Target, the type VII toxin-antitoxin system MntA family adenylyltransferase antitoxin from Sellimonas (possibly one domain of it): MCYTIDEIREKIEDTAQKYQIQQIILFGSYAKGTATEESDIDFVVHYGENCRGLKCIEFQLGLEDVLGKEVDVVNIKQVPHYLTRDILKEGLILYDVDRTRDEIDRRNHQVLQRYTEVTRAV
Starting binder, a nanobody: QVQLVESGGGSVQAGGSLRLSCAASGVTGPILQMGWFRQAPGKQREFVAAIEIATGETYYADSVKGRFTITRDNAKNTMYLQMDSLKPEDTAVYYCNAQILEPGKLSGRYWGQGTQVTVSS

Binder residues are numbered straight along the chain shown, not by an antibody scheme. Everything here is computed: the structures are models, and each verdict on binding is a prediction resting on a score of the modeled interface, not a measurement.

The site on the target is mixed. It has a greasy portion, with F27 in a loop, V74 on a strand, and L54, I57, L83 and I87 on helices. Around that sit polar and acidic groups: Q60, E64 and Q78 on helices, D42 and D72 on strands, and E70 in a loop. G53 and P80 add two loop surfaces.

In the starting model, the binder's CDR3 does much of the work. Its L106 packs against target F27, V74 and I87, and its L101 against P80 and L83. The side chain of Q99 hydrogen-bonds to the backbone of V73, and R109 hydrogen-bonds to Q60. From the framework, F47 covers L54 and I57, while Y59 in CDR2 rests on G53. Each candidate below is judged against the incumbent, meaning the best design up to that point.

### Candidate 1: Y59->A / I100->V

Once Y59->A / I100->V was made, the interaction with the target was predicted to be strengthened, so this pair became the incumbent. Y59, in CDR2, had packed on target G53, and the much smaller A59 still did. Position 100, in CDR3, had no steady target contact with either side chain. The hydrogen bond from R109 to Q60 dropped out of the model, so the contacts don't explain the gain. Since the two substitutions came together, neither can be given the credit.

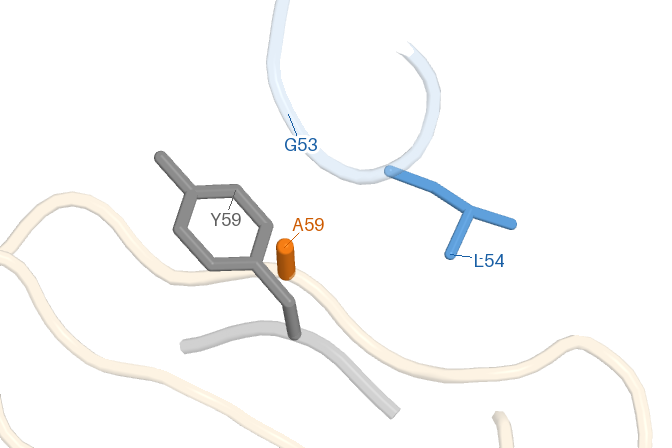
Close-up of Y59->A, with the old side chain in gray, the new one in orange and target residues G53 and L54 in blue. Here and below, any dashes link polar atoms that lie close in one sampled model; only those that persist from model to model count as bonds in the text.

### Candidate 2: E52->T

Change: E52->T. Predicted effect on the binder's hold on the target: neither tighter nor looser, to within a small margin. The incumbent stayed. E52, in CDR2, had hydrogen-bonded to target Q78 and packed against it. T52, shorter and uncharged, kept only a marginal contact there. In the same model R109 regained its hydrogen bond to Q60, which may have offset the loss. Either way, the E52 contact looks less essential than it appears on paper.

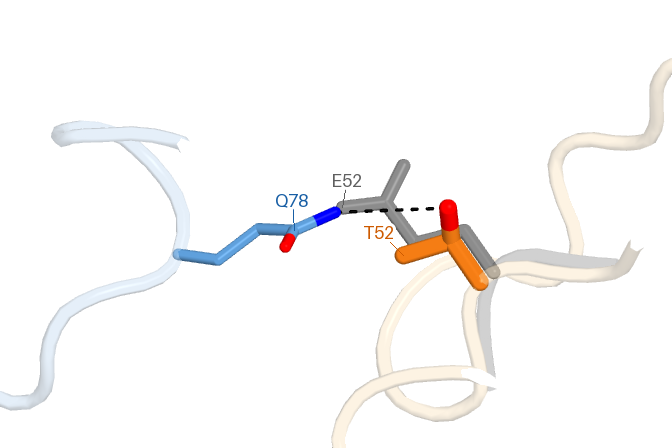
Close-up of E52->T, with target residue Q78 drawn.

### Candidate 3: L106->Y

Incorporating L106->Y was predicted to reduce affinity, and the incumbent was kept. L106 sits in CDR3 and had packed into the greasy patch formed by target F27, V74 and I87. Y106 gave up all three and packed on G28 instead. Binder L32 picked up packing on Q78, but that evidently didn't compensate. The likely reason is that tyrosine is bulkier than leucine and carries a polar hydroxyl, a poor match for a spot that had held a compact, fully nonpolar side chain.

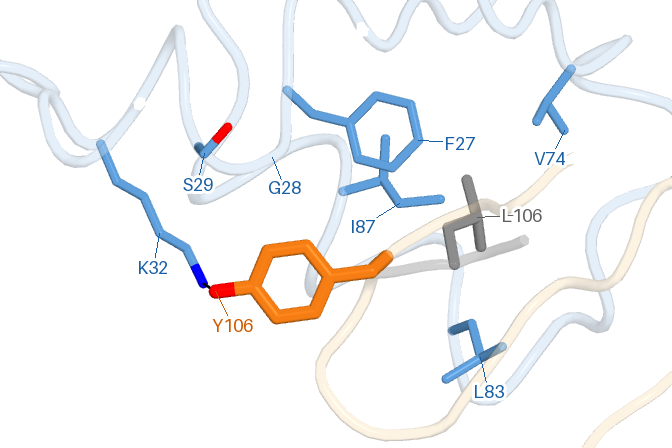
Close-up of L106->Y, with target residues F27, G28, S29, K32, V74, L83 and I87 drawn.

### Candidate 4: S107->Y

Once S107->Y was made, the interaction with the target was predicted to be badly undermined. The incumbent stood. In it, S107, the CDR3 neighbor of L106, hydrogen-bonded to target D72. The model could not place Y107 reliably, so there is no trustworthy new contact to describe. Size is the probable problem: serine is small, and a large aromatic ring in its place may not be accommodated beside D72.

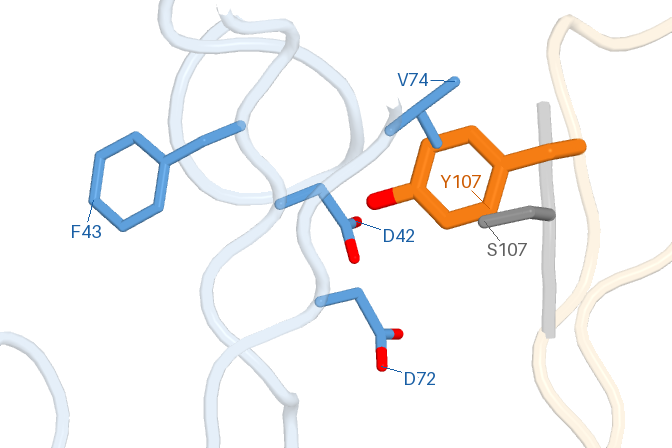
Close-up of S107->Y, with target residues D42, F43, D72 and V74 drawn.

### Candidate 5: Q33->N

Change: Q33->N. Predicted effect on the binder's hold on the target: tighter. This candidate became the incumbent, now carrying A59, V100 and N33. Q33, in CDR1, had made only a glancing contact with target I57. N33 instead formed a hydrogen bond to Q78. Elsewhere, binder E57 gained a salt bridge with target R52. Asparagine has the same amide group as glutamine on a shorter side chain, so the shorter reach probably suits a polar partner here better.

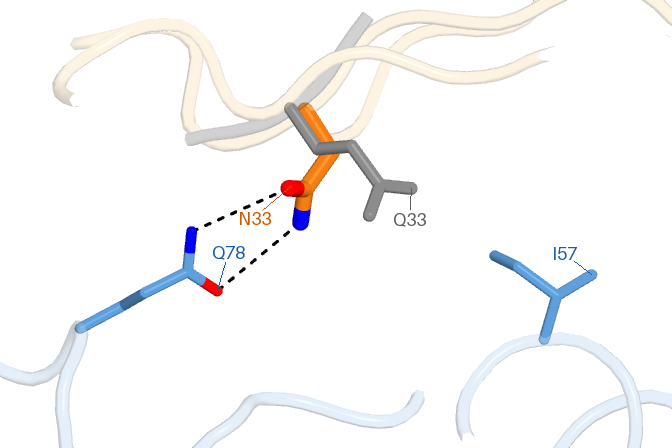
Close-up of Q33->N, with target residues I57 and Q78 drawn.

### Candidate 6: N33->Q / S107->A

Incorporating N33->Q / S107->A was predicted to reduce affinity, leaving the incumbent in place. The first substitution undid the previous step: the hydrogen bond to target Q78 disappeared, and Q33 went back to grazing I57. The second removed the hydroxyl of S107, and with it the hydrogen bond to D72. A107 was left with weak contacts to D72 and V74. Two polar contacts went at once, which fits the predicted loss, but how much belongs to S107->A can't be separated out.

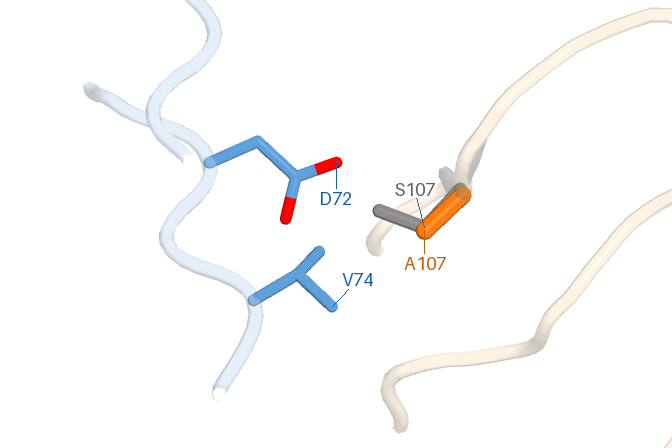
Close-up of S107->A, with target residues D72 and V74 drawn.

### Candidate 7: Q99->L / L106->R

Once Q99->L / L106->R was made, the interaction with the target was predicted to be severely undermined. The incumbent was untouched. Its Q99 hydrogen-bonded to target D72 and to the backbone of V73, while L106 filled the patch of F27, V74 and I87. Neither new side chain could be positioned with confidence. The pair swaps the chemistry at both places, putting a greasy side chain where a polar one had worked and a charged one where a greasy one had. That is a plausible cause, though the two effects can't be told apart.

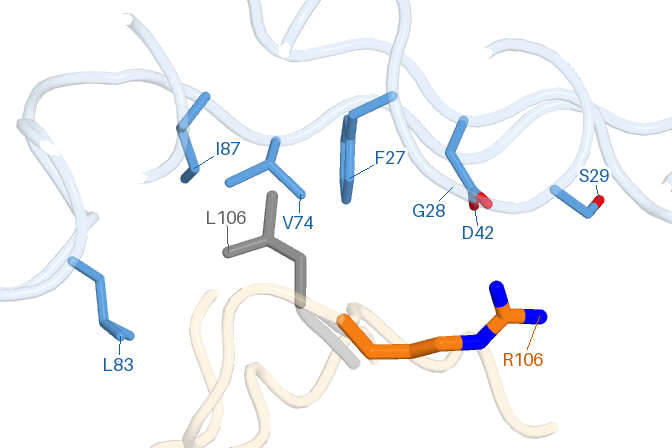
Close-up of L106->R, with target residues F27, G28, S29, D42, V74, L83 and I87 drawn.

### Candidate 8: A59->H

Change: A59->H. Predicted effect on the binder's hold on the target: looser. The incumbent remained. A59 had packed on target G53, and H59 did the same, so the listed contacts don't account for the drop. One possibility is that a larger, polar ring is simply less at home on this surface than a small nonpolar side chain.

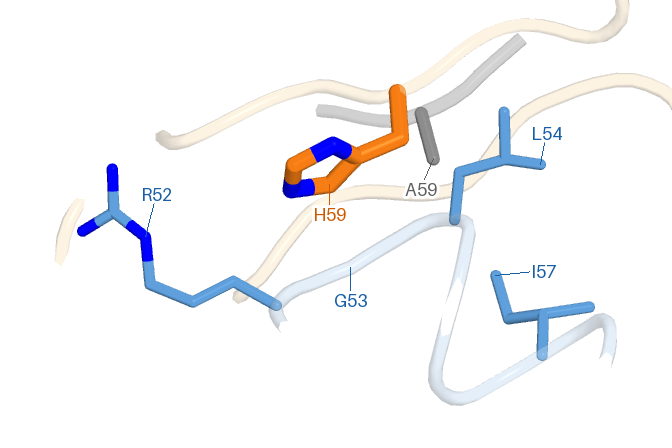
Close-up of A59->H, with target residues R52, G53, L54 and I57 drawn.

### Candidate 9: L32->H

Incorporating L32->H was predicted to reduce affinity sharply, and the incumbent held. L32, in CDR1, had hydrogen-bonded to target Q78 through its own backbone. H32 packed on Q78 instead, without that hydrogen bond. The disturbance spread: N33 lost its hydrogen bond to Q78, Q99 lost the one to D72, and L106 came off I87. L101 gained packing on V74, a small return. The damage seems to come less from position 32 itself than from the neighboring contacts that went with it.

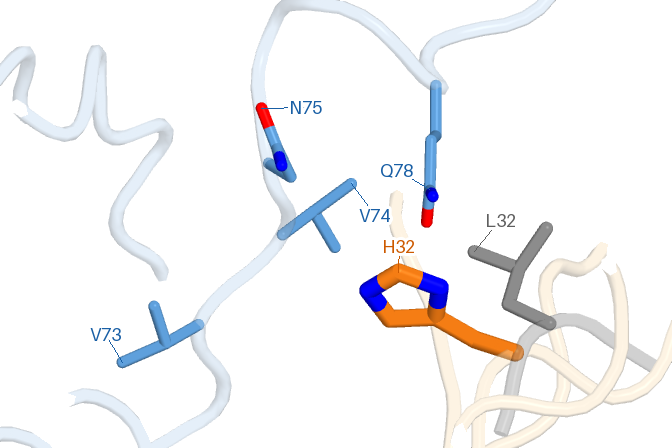
Close-up of L32->H, with target residues V73, V74, N75 and Q78 drawn.

### Candidate 10: Q99->Y

Once Q99->Y was made, the interaction with the target was predicted to be much weaker, so the incumbent carried on. This substitution tests position 99 alone. Q99 had used its side chain to hydrogen-bond to target D72 and to the backbone of V73. Y99 had no dependable placement in the model. Tyrosine can hydrogen-bond too, but it is larger and lacks the amide, so it probably can't stand in for glutamine here.

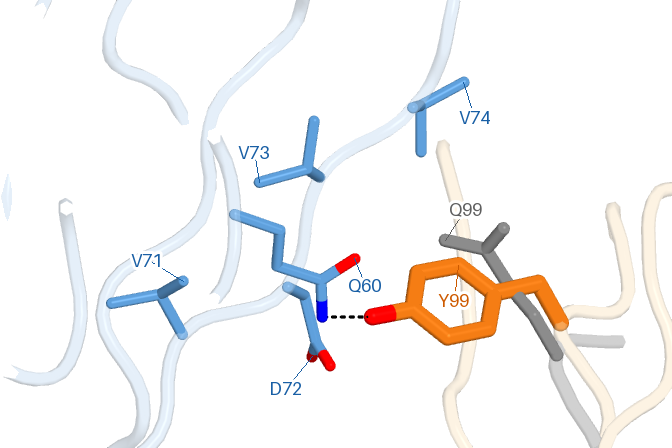
Close-up of Q99->Y, with target residues Q60, V71, D72, V73 and V74 drawn.

### Candidate 11: A54->G

Change: A54->G. Predicted effect on the binder's hold on the target: essentially none, neither tighter nor looser. The incumbent stayed as it was. Position 54 is in CDR2, but neither A54 nor G54 made a steady contact with the target. Removing one small methyl group from a spot that isn't touching anything would be expected to matter little.

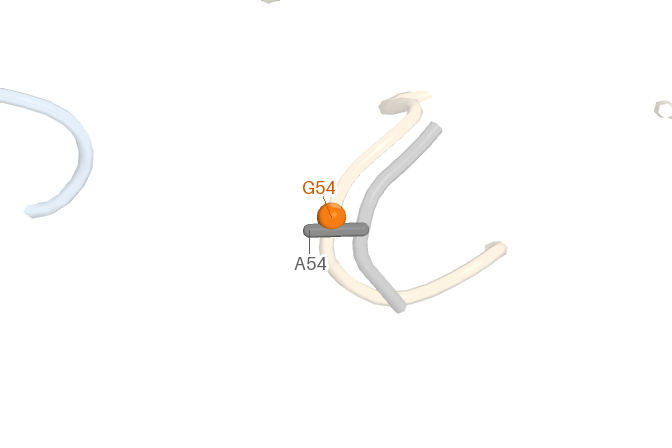
Close-up of A54->G, where no target residue is close enough to be drawn.

### Candidate 12: L32->V / R109->F

Incorporating L32->V / R109->F was predicted to reduce affinity heavily. The incumbent was retained. In it, L32 made its backbone hydrogen bond to target Q78, and R109 made light contacts with Q60, V71 and D72. Neither V32 nor F109 could be placed with confidence. Swapping a positive charge for a greasy ring near D72 is a reasonable suspect, but the substitution at 32 came along with it, so the blame can't be assigned.

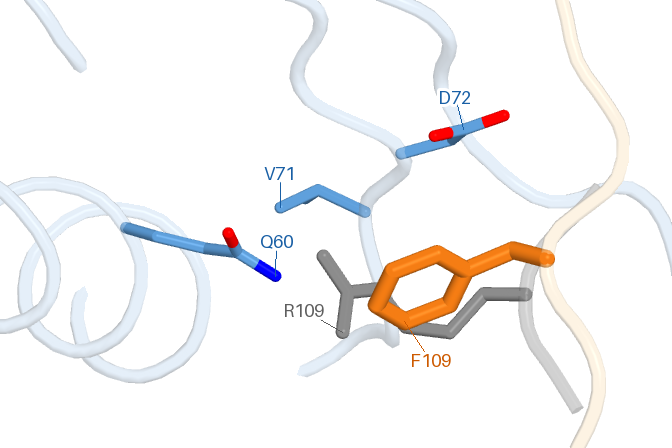
Close-up of R109->F, with target residues Q60, V71 and D72 drawn.

### Candidate 13: L32->Y

Once L32->Y was made, the interaction with the target was predicted to be undermined, though not as drastically as with histidine at the same position. The incumbent survived. Y32 looked busy: it packed on target V74 and Q78 and hydrogen-bonded to the backbone of N75, and L106 gained packing on D42. But N33 lost its hydrogen bond to Q78, Q99 lost the one to D72, and E57 lost its salt bridge with R52. The likely lesson is that new contacts from a bulky ring don't pay for displaced polar ones.

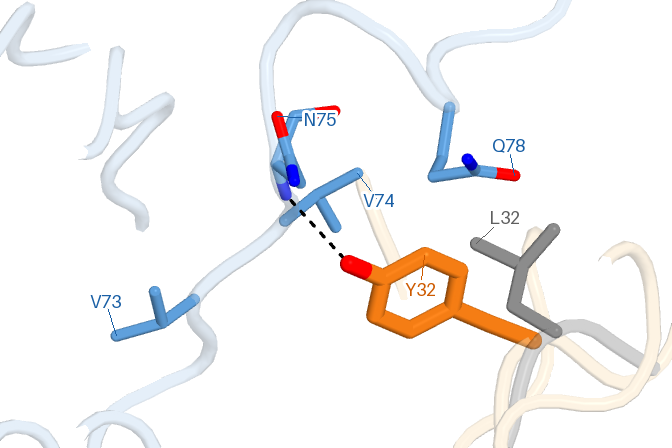
Close-up of L32->Y, with target residues V73, V74, N75 and Q78 drawn.

### Candidate 14: N33->S

Change: N33->S. Predicted effect on the binder's hold on the target: looser. The incumbent kept its place. N33 had hydrogen-bonded to target Q78, whereas S33 made no steady contact at all. The salt bridge between E57 and R52 also went. Serine is polar but shorter than asparagine, so it probably falls short of Q78.

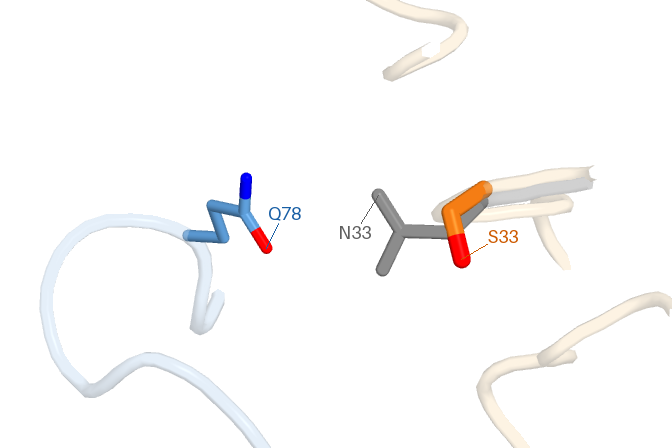
Close-up of N33->S, with target residue Q78 drawn.

### Candidate 15: N33->H

Incorporating N33->H was predicted to reduce affinity, and the incumbent was not displaced. H33 only grazed target Q78 where N33 had hydrogen-bonded to it. The E57 salt bridge with R52 was lost again, and L106 no longer packed on I87. Being polar is evidently not enough at position 33. Histidine's bulkier ring probably fits less well than the compact amide.

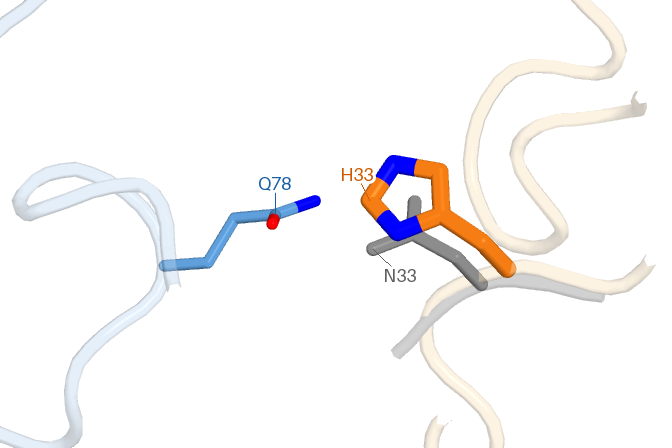
Close-up of N33->H, with target residue Q78 drawn.

### Candidate 16: L101->Y

Once L101->Y was made, the interaction with the target was predicted to be far weaker. The incumbent stayed. L101, in CDR3, had packed on target P80. Y101 had no reliable position in the model, so its new surroundings can't be described. As at position 106, replacing leucine with a larger, partly polar ring was predicted to be costly, probably because of size.

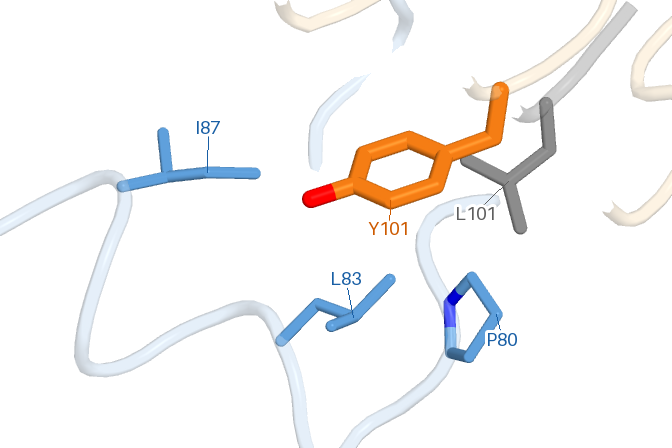
Close-up of L101->Y, with target residues P80, L83 and I87 drawn.

### Candidate 17: A59->V

Change: A59->V. Predicted effect on the binder's hold on the target: tighter, making this the new incumbent. A59 had packed on target G53 alone. V59 kept that and reached L54 as well. The E57 salt bridge with R52 disappeared, yet the prediction still improved, so that bridge is not indispensable. The probable gain is extra nonpolar surface against a leucine, without the bulk of an aromatic ring.

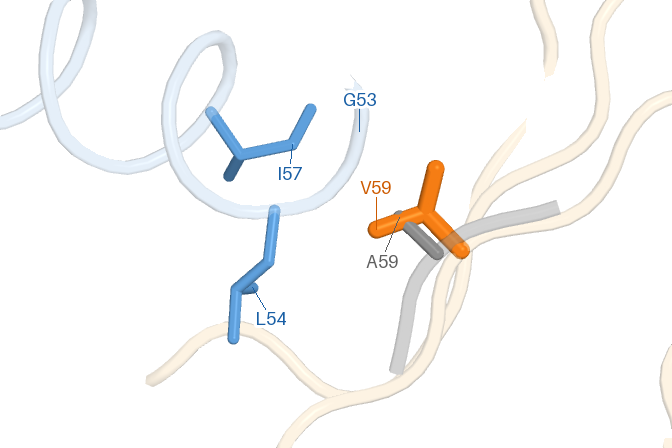
Close-up of A59->V, with target residues G53, L54 and I57 drawn.

### Where it ended up

That last candidate was the best overall. It differs from the start by Y59->V, I100->V and Q33->N, and it is predicted to bind far better than the starting design. Its sequence: QVQLVESGGGSVQAGGSLRLSCAASGVTGPILNMGWFRQAPGKQREFVAAIEIATGETVYADSVKGRFTITRDNAKNTMYLQMDSLKPEDTAVYYCNAQVLEPGKLSGRYWGQGTQVTVSS

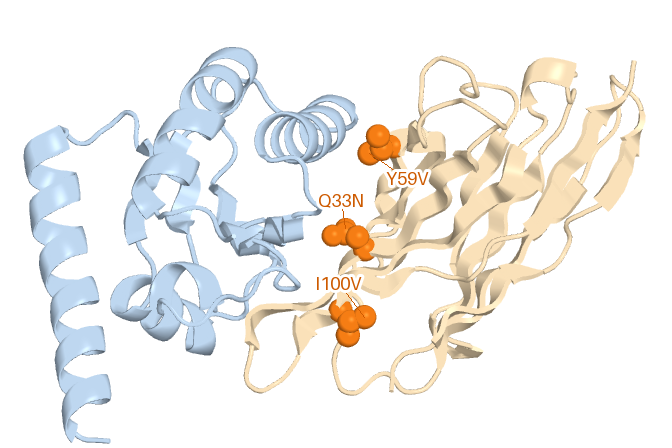
The whole final complex, with the target in pale blue, the binder in pale orange and the side chains that differ from the start as orange spheres.

### What this target wants from a binder

The predictions favor a greasy CDR3 core with polar contacts around it. L106 belongs against target F27, V74 and I87, and L101 against P80 and L83. Tyrosine was predicted to hurt at both. Arginine at 106 also went badly, but only alongside a change at 99.

Next to that core, keep Q99, whose side chain hydrogen-bonds to D72 and to the backbone of V73. Tyrosine there was predicted to be very costly by itself, and leucine fared no better in a pair. Keep S107 small and able to hydrogen-bond to D72. Tyrosine clearly failed in the model, while the case against alanine is weaker because position 33 changed with it.

In CDR1, position 33 favors asparagine, which hydrogen-bonds to Q78. Glutamine, serine and histidine all came out behind it, although the return to glutamine was only tested in a pair. Leave L32 alone: histidine and tyrosine there disrupted neighboring contacts, and valine did poorly alongside a change at 109.

In CDR2, position 59 wants a compact nonpolar side chain over G53 and L54. Valine was predicted to beat alanine, and alanine to beat histidine. The evidence against the original tyrosine is less direct, as it was replaced together with I100.

Some positions remain open. E52 contacts Q78 but tolerated threonine, and A54 tolerated glycine, so both may have room for change. In the final model R109 forms a salt bridge with E64 and hydrogen-bonds to the backbone of V71, which argues for keeping its positive charge, but it was never tested alone. R45 and W111 both engage E70, and F47 packs on L54 and I57. None of those three was varied, so their value is inferred from the model only.

The main thing to avoid, on these predictions, is putting large aromatic side chains into positions that already fit closely, even when they appear to offer new contacts.